User: The target is a DNA-binding protein from Sulfolobaceae.

Target sequence: MSWEKSGKEGSLLRWYDVMEAERYEYTVGPAGEQFFNGLKQNKIIGSKCSKCGRIFVPARSYCEHCFVKIENYVEINKDEAYVDSYTIIYNDDEGNKLAQPVYIALIRFPNIEGGLLCYAEGNVKVGAKAKILSFQWPLRVKVD

Starting minibinder sequence: GQNYNGVDAEELEAFRAFSRAAMRHLRRRLRRDPNDAAAQRMLRQGKADQRTILPDLPTKAPGDPDDDQ

Folding the sequences together gives this model.
């Protein structure tokens, strides 16, 4: 691992394992807070740029098109989710074949920028409608 | 778990772990086929998630997180 050591504590090198444990002290930006809190309520929260009206999911704190901060959060219609793209994982990180392949899909919503990387199950195919089964990150979706 | 701006620490770590694993897989897939548009879009989403939801760098001892912006 070439992870560069850092932290607020002065014993960085000898505290490498402690620094990993202290990563629970990381903060989430305002948009991330809104997104995760939405998930606790089974809602998909995006953000809407006040200047151009673009909606982003997950919520973003900055509009890259207008170069302004986004502070307006909106609920996305979760019933319009569809599979934009997907990948299939056949082996674990050690090269062993999984008992069942794992599907990861990019789930998108009409007229909304961005999307959600989710575990997927069922008849996964591009363009298919996806039903959200679990709002705990990582999300799980099903394609019928 | 510990609350980070209203987010459970376990939930945050699960998000980070999933994102890293997905991106690692997608980078391997793109190394085999750099023109794989689906993998490109998915990797772009993973990078955007890291910048959008988790904009602060964890435990930056030098106090220089802006170098990567």
């Amino acid at each position: 691992m070439s992870w560069e050591k850092s932290g607020k504590e002065g014993s960085l090198l000898r505290w490498y394992d402690v620094m990993e444990a202290e990563r629970y002290e990381y903060t989430v930006g305002p948009a991330g807070e809104q997104f995760f809190n939405g998930l606790k309520q089974n809602k998909i929260i995006g953000s809407k740029c006040s200047k151009c009206g673009r909606i982003f999911v997950p919520a973003r704190s900055y509009c890259e098109h207008c170069f302004v901060k986004i502070e307006n959060y909106v609920e996305i219609n979760k019933d319009e989710a569809y599979v934009d793209s997907y990948t299939i994982i056949y082996n674990d990180d050690e090269g062993n074949k999984l008992a069942q392949p794992v599907y990861i899909a990019l789930i998108r919503f009409p007229n909304i920028e961005g999307g959600l990387l989710c575990y997927a199950e069922g008849n996964v195919k591009v363009g298919a409608k996806a039903k959200i089964l679990s709002f705990q990150w990582p999300l799980r979706v099903k394609v019928d | 778990g510990q609350n980070y701006n209203g987010v459970d620490a376990e939930e945050l770590e699960a998000f980070r772990a999933f994102s890293r694993a997905a991106m690692r897989h997608l980078r391997r897939r793109l190394r085999r086929d750099p023109n794989d548009a689906a993998a490109q879009r998915m990797l772009r989403q993973g990078k955007a998630d890291q910048r959008t939801i988790l904009p602060d760098l964890p435990t930056k001892a030098p106090g220089d997180p802006d170098d990567d912006q």

All structures and effects here are computed predictions, with no binding measurements behind them.

Describe the change in predicted affinity from the binder mutations Y4N, E11I and R29S.

Reply: Predicted affinity holds steady, so the starting design remains the parent sequence. In the opening loop, N4 gains a hydrogen bond to the backbone of target Y26. In helix 1, I11 keeps the contact with target F36, while S29 gives up arginine's hydrogen bonds to target Y86 and T87. Gain and loss may cancel.

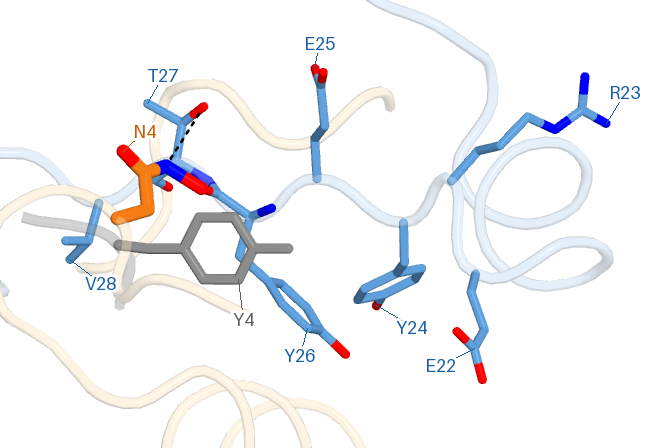
Y4N near target Y26 and T27, with the old side chain gray, the new one orange and target residues blue. Throughout, dashed lines are the polar contacts of just the one model drawn; the discussion ignores those that don't recur across predictions.

User: Is the candidate with N5H, E11H and R24M a weaker or stronger partner?

Reply: Weaker, the predictions suggest. H5 lacks asparagine's hydrogen bond to the backbone of target V28, H11 leaves target F36, and uncharged M24 cannot keep the salt bridge to target D93. Any of these could contribute.

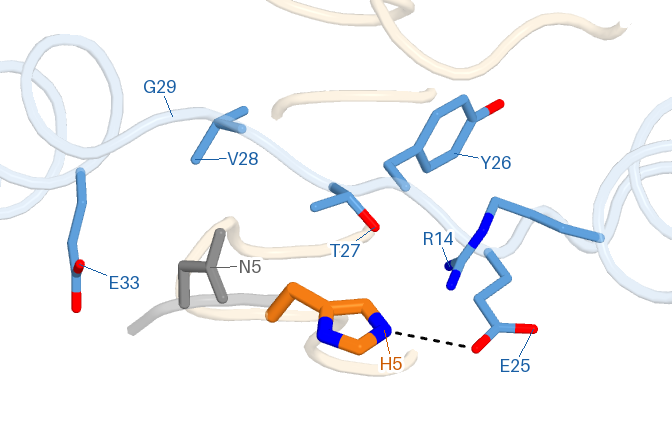
N5H beside target T27, V28 and E33.

User: Evaluate the effect of M42L, L54F and D56G on affinity.

Reply: Modelled affinity decreases. L42, in helix 2, keeps methionine's contacts around target I104 and L117. In the following loop, F54 finds no lasting partner and G56 drops a hydrogen bond to target T27. The binder also moves, and its R29 loses its hydrogen bonds.

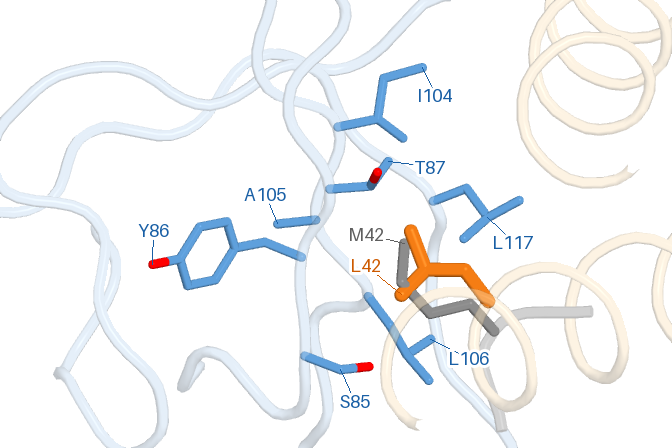
M42L among target Y86, T87, I104 and L117.

User: How does predicted affinity change with Y4V, R24A and A38H?

Reply: It stays about level. V4 loses a faint touch on the target, while H38 in helix 2 settles against target S85 and V126. Binder positions 24 and 28 both lose their salt bridges to target D93, so these seem dispensable, unless H38 compensates.

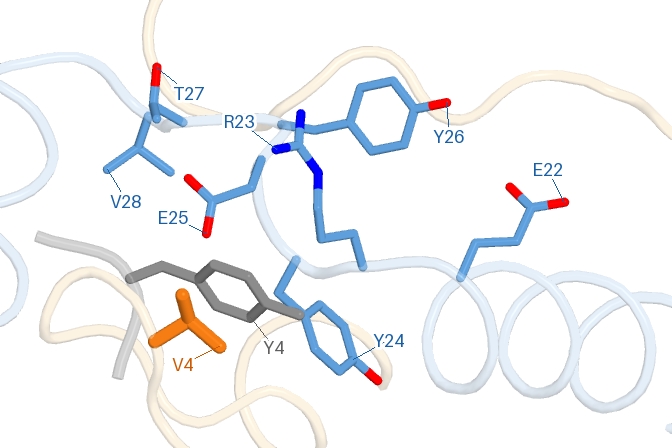
Y4V near target T27 and V28.

User: Do F15V, I53E and A61G make a weaker or stronger partner?

Reply: Much weaker, by prediction. Binder F15 and I53 reach target F36 from separate helices. The smaller V15 retains only target W137, and E53 brings a charge to this nonpolar surface and hardly engages it. G61 just grazes target Y24. Uncovering the aromatic patch is the likely cost.

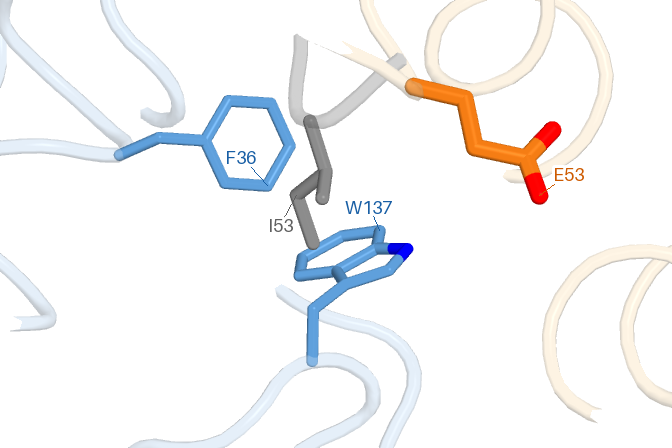
I53E near target F36 and W137, with the old binder laid onto the new pose.

User: Evaluate R24Q, L26I and Q45Y together.

Reply: Computed affinity decreases sharply. Q24 loses the salt bridge to target D93, and I26 slips off target T87. In helix 2, Y45 cannot reproduce glutamine's hydrogen bond to the backbone of target G115. Binder M42 also loses target I104 and A105, suggesting that the bulky ring unseats the helix.

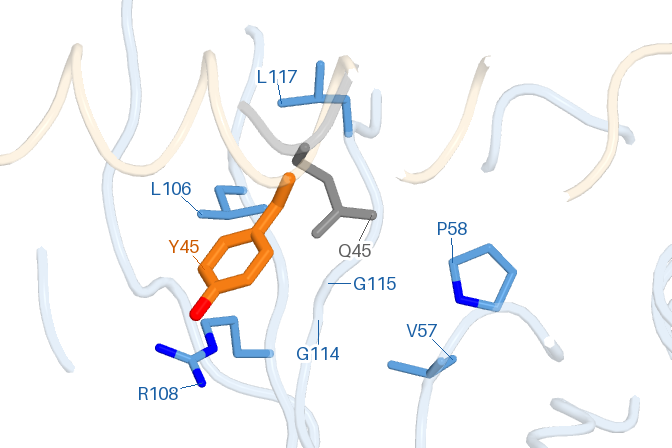
Q45Y beside target L106, R108, G114 and G115.

User: Describe what M42N and D56G do to predicted affinity.

Reply: It falls steeply. Methionine lies across the target's strands, from S85 through T87 to I104, A105 and L117. The short, polar N42 keeps only target L117 and a hydrogen bond to S85, probably leaving that surface poorly filled. G56 again loses target T27.

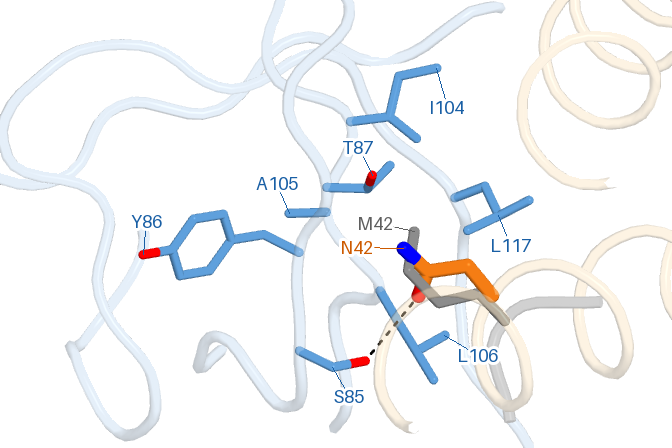
M42N among target S85, I104 and L117.

User: Is the E13I and R41I candidate weaker or stronger?

Reply: It is predicted to be weaker. In helix 1, I13 merely brushes target Y26, where glutamate has no stable contact. In helix 2, I41 removes the salt bridge to target D84. With the binder staying in place, that lost charge pair is the likeliest cause.

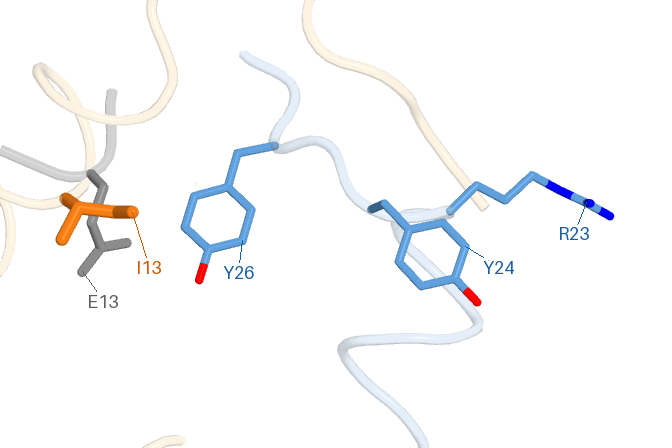
E13I near target Y24 and Y26.

User: What effect do E13D, R29K and D56N have on affinity?

Reply: Predicted affinity increases, and this candidate becomes the parent sequence. Position 13 still has no partner, K29 rests against target T87 without arginine's hydrogen bonds, and N56 loses the bond to target T27. The binder resettles, bringing its A61 against target W3, but the contacts do not readily explain the gain.

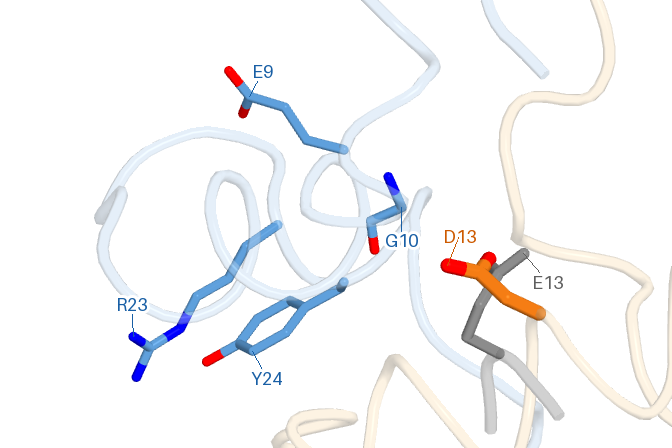
E13D with target E9, G10, R23 and Y24.

User: Describe the predicted change from adding Q2E, D8P and D49N.

Reply: Predicted affinity is essentially unchanged. E2 and P8, in the opening loop, contribute little contact. In helix 2, N49 turns a glancing approach into hydrogen bonds with the backbone of target G115 and L117. Neighboring binder Q45 loses contact with those same residues, perhaps offsetting the gain.

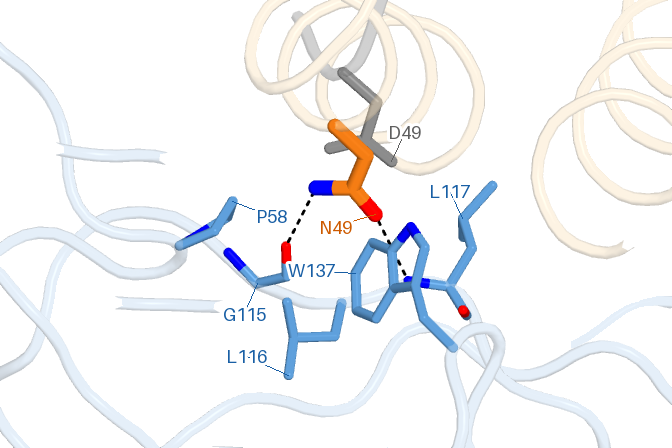
D49N beside target G115, L117 and W137.

User: Do D13E and N56G weaken or strengthen the partnership?

Reply: They weaken it, according to the predictions. E13 only skims target V18 and Y26, and position 56 has no firm contact before or after. Binder E11 even gains a salt bridge to target K40, so contacts offer no clear explanation. Glycine may make the loop too flexible.

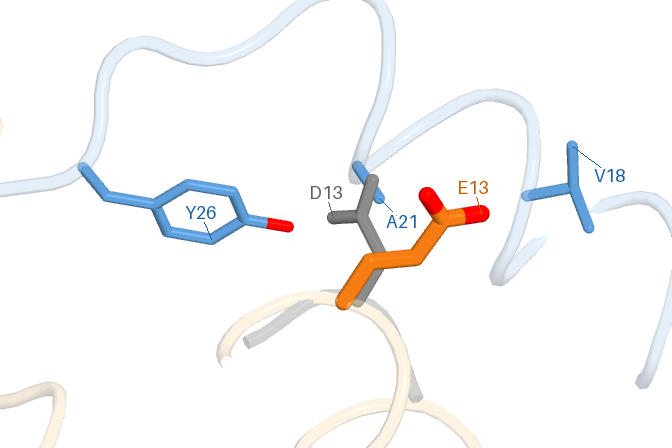
D13E near target V18 and Y26, with the old binder laid onto the new pose.

User: Evaluate the effect of D8P and A17R.

Reply: There is no discernible effect on predicted affinity. Neither position, in the opening loop or helix 1, holds onto the target before or after mutation, which may explain the tolerance.

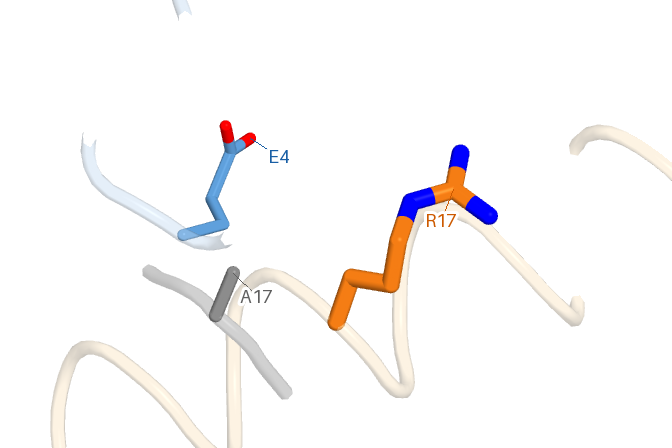
A17R with target E4.

User: What happens to predicted affinity with R16L, F18L and L57S?

Reply: It drops a long way. L16 gains target Y26, but loop residue S57 abandons target Y26 and T27. In helix 1, F18 fills a site formed by target I104, L117, C118, Y119 and P138, whereas L18 reaches only Y119 and P138. Leucine is probably too small, though the mutations cannot be separated.

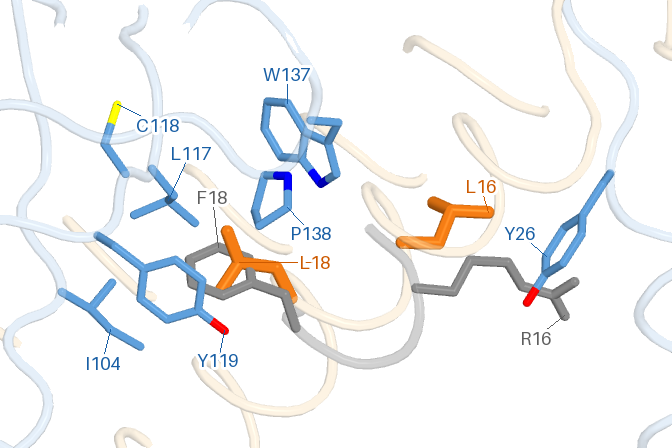
F18L and R16L with target Y26, I104, L117 and Y119.

User: Is the candidate carrying N3R and R20W weaker or stronger?

Reply: Stronger in the predictions, and it becomes the parent sequence. W20 gives an unengaged helix 1 position an aromatic contact with target Y24. As the binder adjusts, its R16 also reaches target Y24, and its A14 and F18 meet target W137. R3 sits near the like charge of target K40, so the added packing is the more plausible benefit.

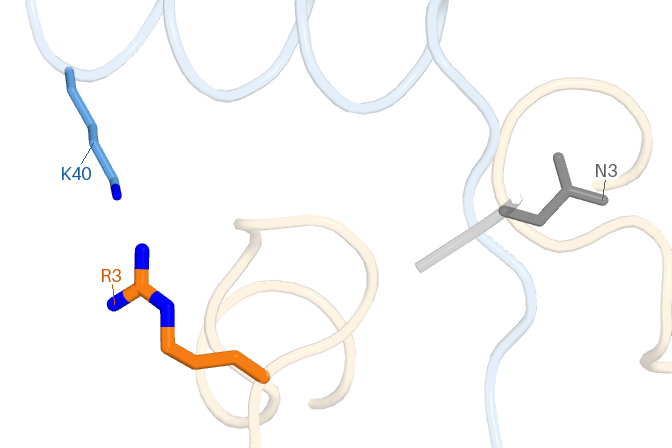
N3R near target K40, with the old binder laid onto the new pose.

User: Evaluate F15W, R16L and D49T against this parent sequence.

Reply: Expected affinity decreases. W15 keeps target W137 but loses F36, as valine does. L16 trades target Y24 and a hydrogen bond to Y26 for target L12, while T49 preserves the contact with target P58. The helix 1 losses look more important.

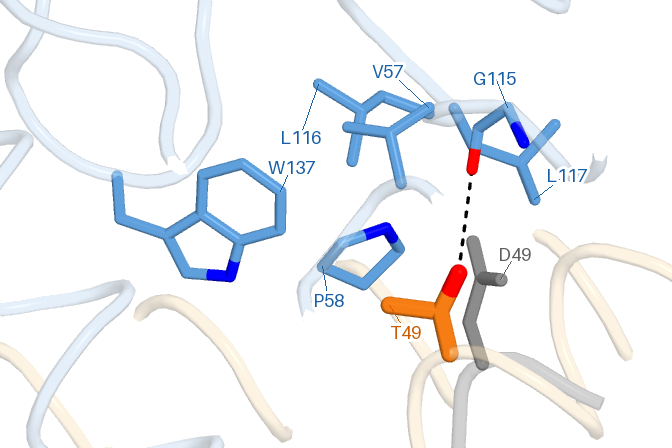
D49T beside target P58 and W137.

User: Describe the change in predicted affinity from A17I and P55E.

Reply: Predicted affinity falls markedly. I17 loses a slight contact with target L13, and E55 only grazes target T27, V28 and G29. These small changes explain little. Removing proline may loosen the loop after helix 2, and in the altered arrangement binder E11 and L12 lose target F36 and Y26, respectively.

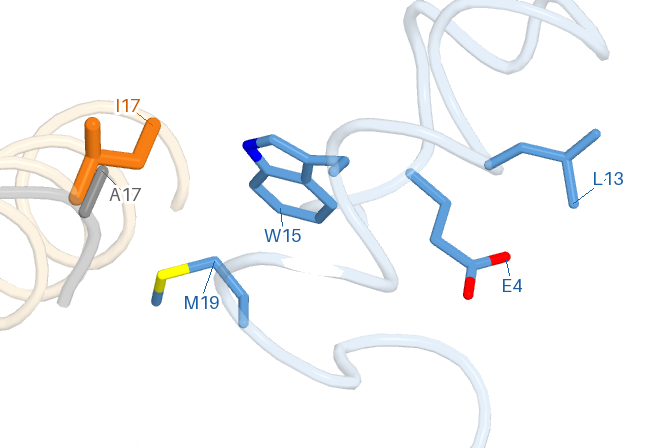
A17I with target L13, W15 and M19.

User: Are R16Y and F18Y likely to give a weaker or stronger partner?

Reply: A far weaker one is predicted. Y16 leaves target Y24 and Y26 for W15. Y18 hydrogen-bonds to the backbone of target L117 but loses I104 and C118. Its hydroxyl may prevent the ring from seating properly, although position 16 could share the blame.

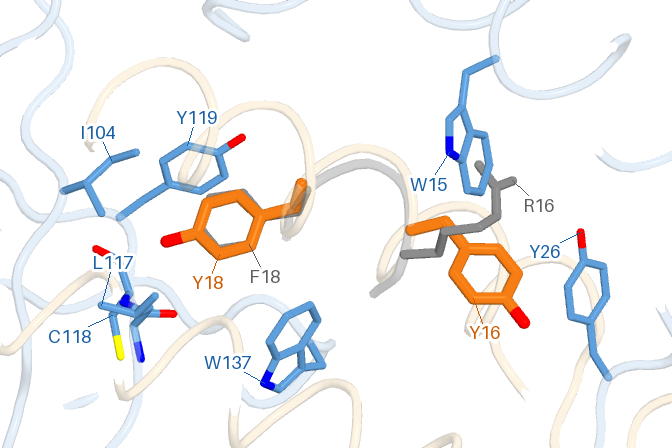
F18Y and R16Y with target W15, Y26, I104 and L117.

User: How do M42L and D49N affect affinity?

Reply: Modelled affinity hardly moves. L42 covers nearly the same surface as methionine, exchanging target S85 for L106. N49 keeps target P58 and adds a hydrogen bond to the backbone of target G115. Leucine thus seems acceptable, hinting that its earlier decline comes from the accompanying L54F or D56G.

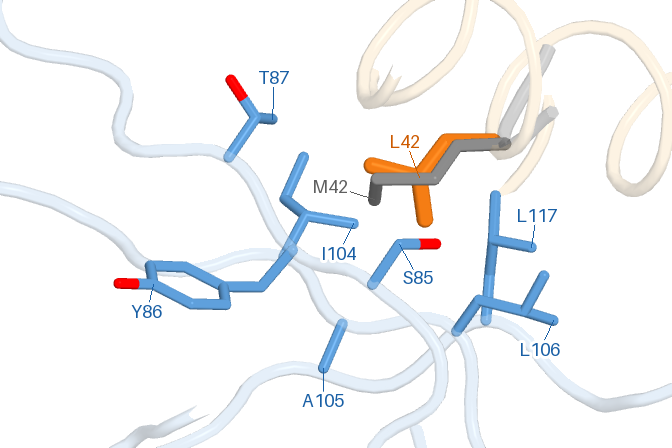
M42L among target T87, I104, L106 and L117.

User: Describe the predicted effect of L12F and Q45H.

Reply: Predicted affinity falls substantially. In helix 1, L12 spans target Y26, V28 and F36, but F12 retains only Y26. H45 stays against target L106 and G114 and hydrogen-bonds to the backbone of G115. The binder shifts and its E11 also leaves target F36, so either ring may fit poorly.

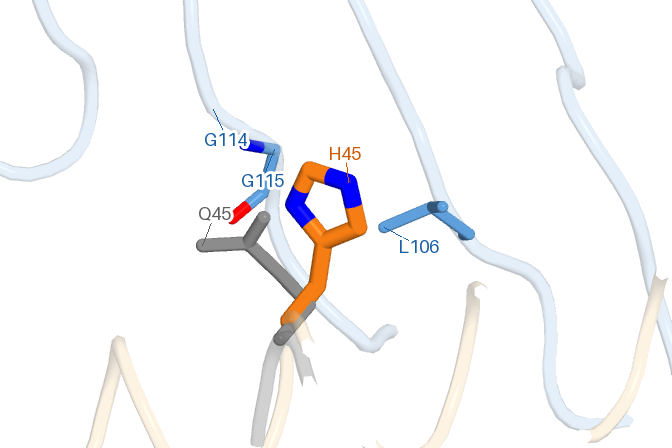
Q45H beside target L106, G114 and G115.

User: Which design comes out best, and what does this target want from a binder?

Reply: The best predicted design carries N3R, E13D, R20W, R29K and D56N.

Final sequence: GQRYNGVDAEELDAFRAFSWAAMRHLRRKLRRDPNDAAAQRMLRQGKADQRTILPNLPTKAPGDPDDDQ

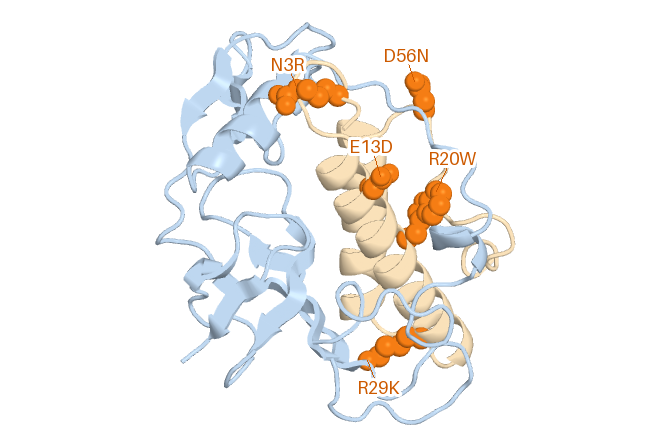
The final complex, with the target pale blue, the binder pale orange and side chains that differ from the start as orange spheres.

The predictions favor closely fitted nonpolar side chains at the center: binder L12, F15 and I53 around target F36, F18 against target I104, L117 and Y119, and methionine or leucine at 42 across the target's strands. Around these, they favor R16 and W20 against target Y24, R41 paired with target D84, and Q45 beside target G115. Binder positions 4, 8 and 29 appear more forgiving.

Candidates fare worse with polar residues at 42 or 53, rings at 12 or 45, replacements for F15, R16, F18 or P55, or glycine at 56. Since the mutations come in groups, these preferences are inferences. Overall, the predictions favor keeping the nonpolar center intact and adding contacts at its edge.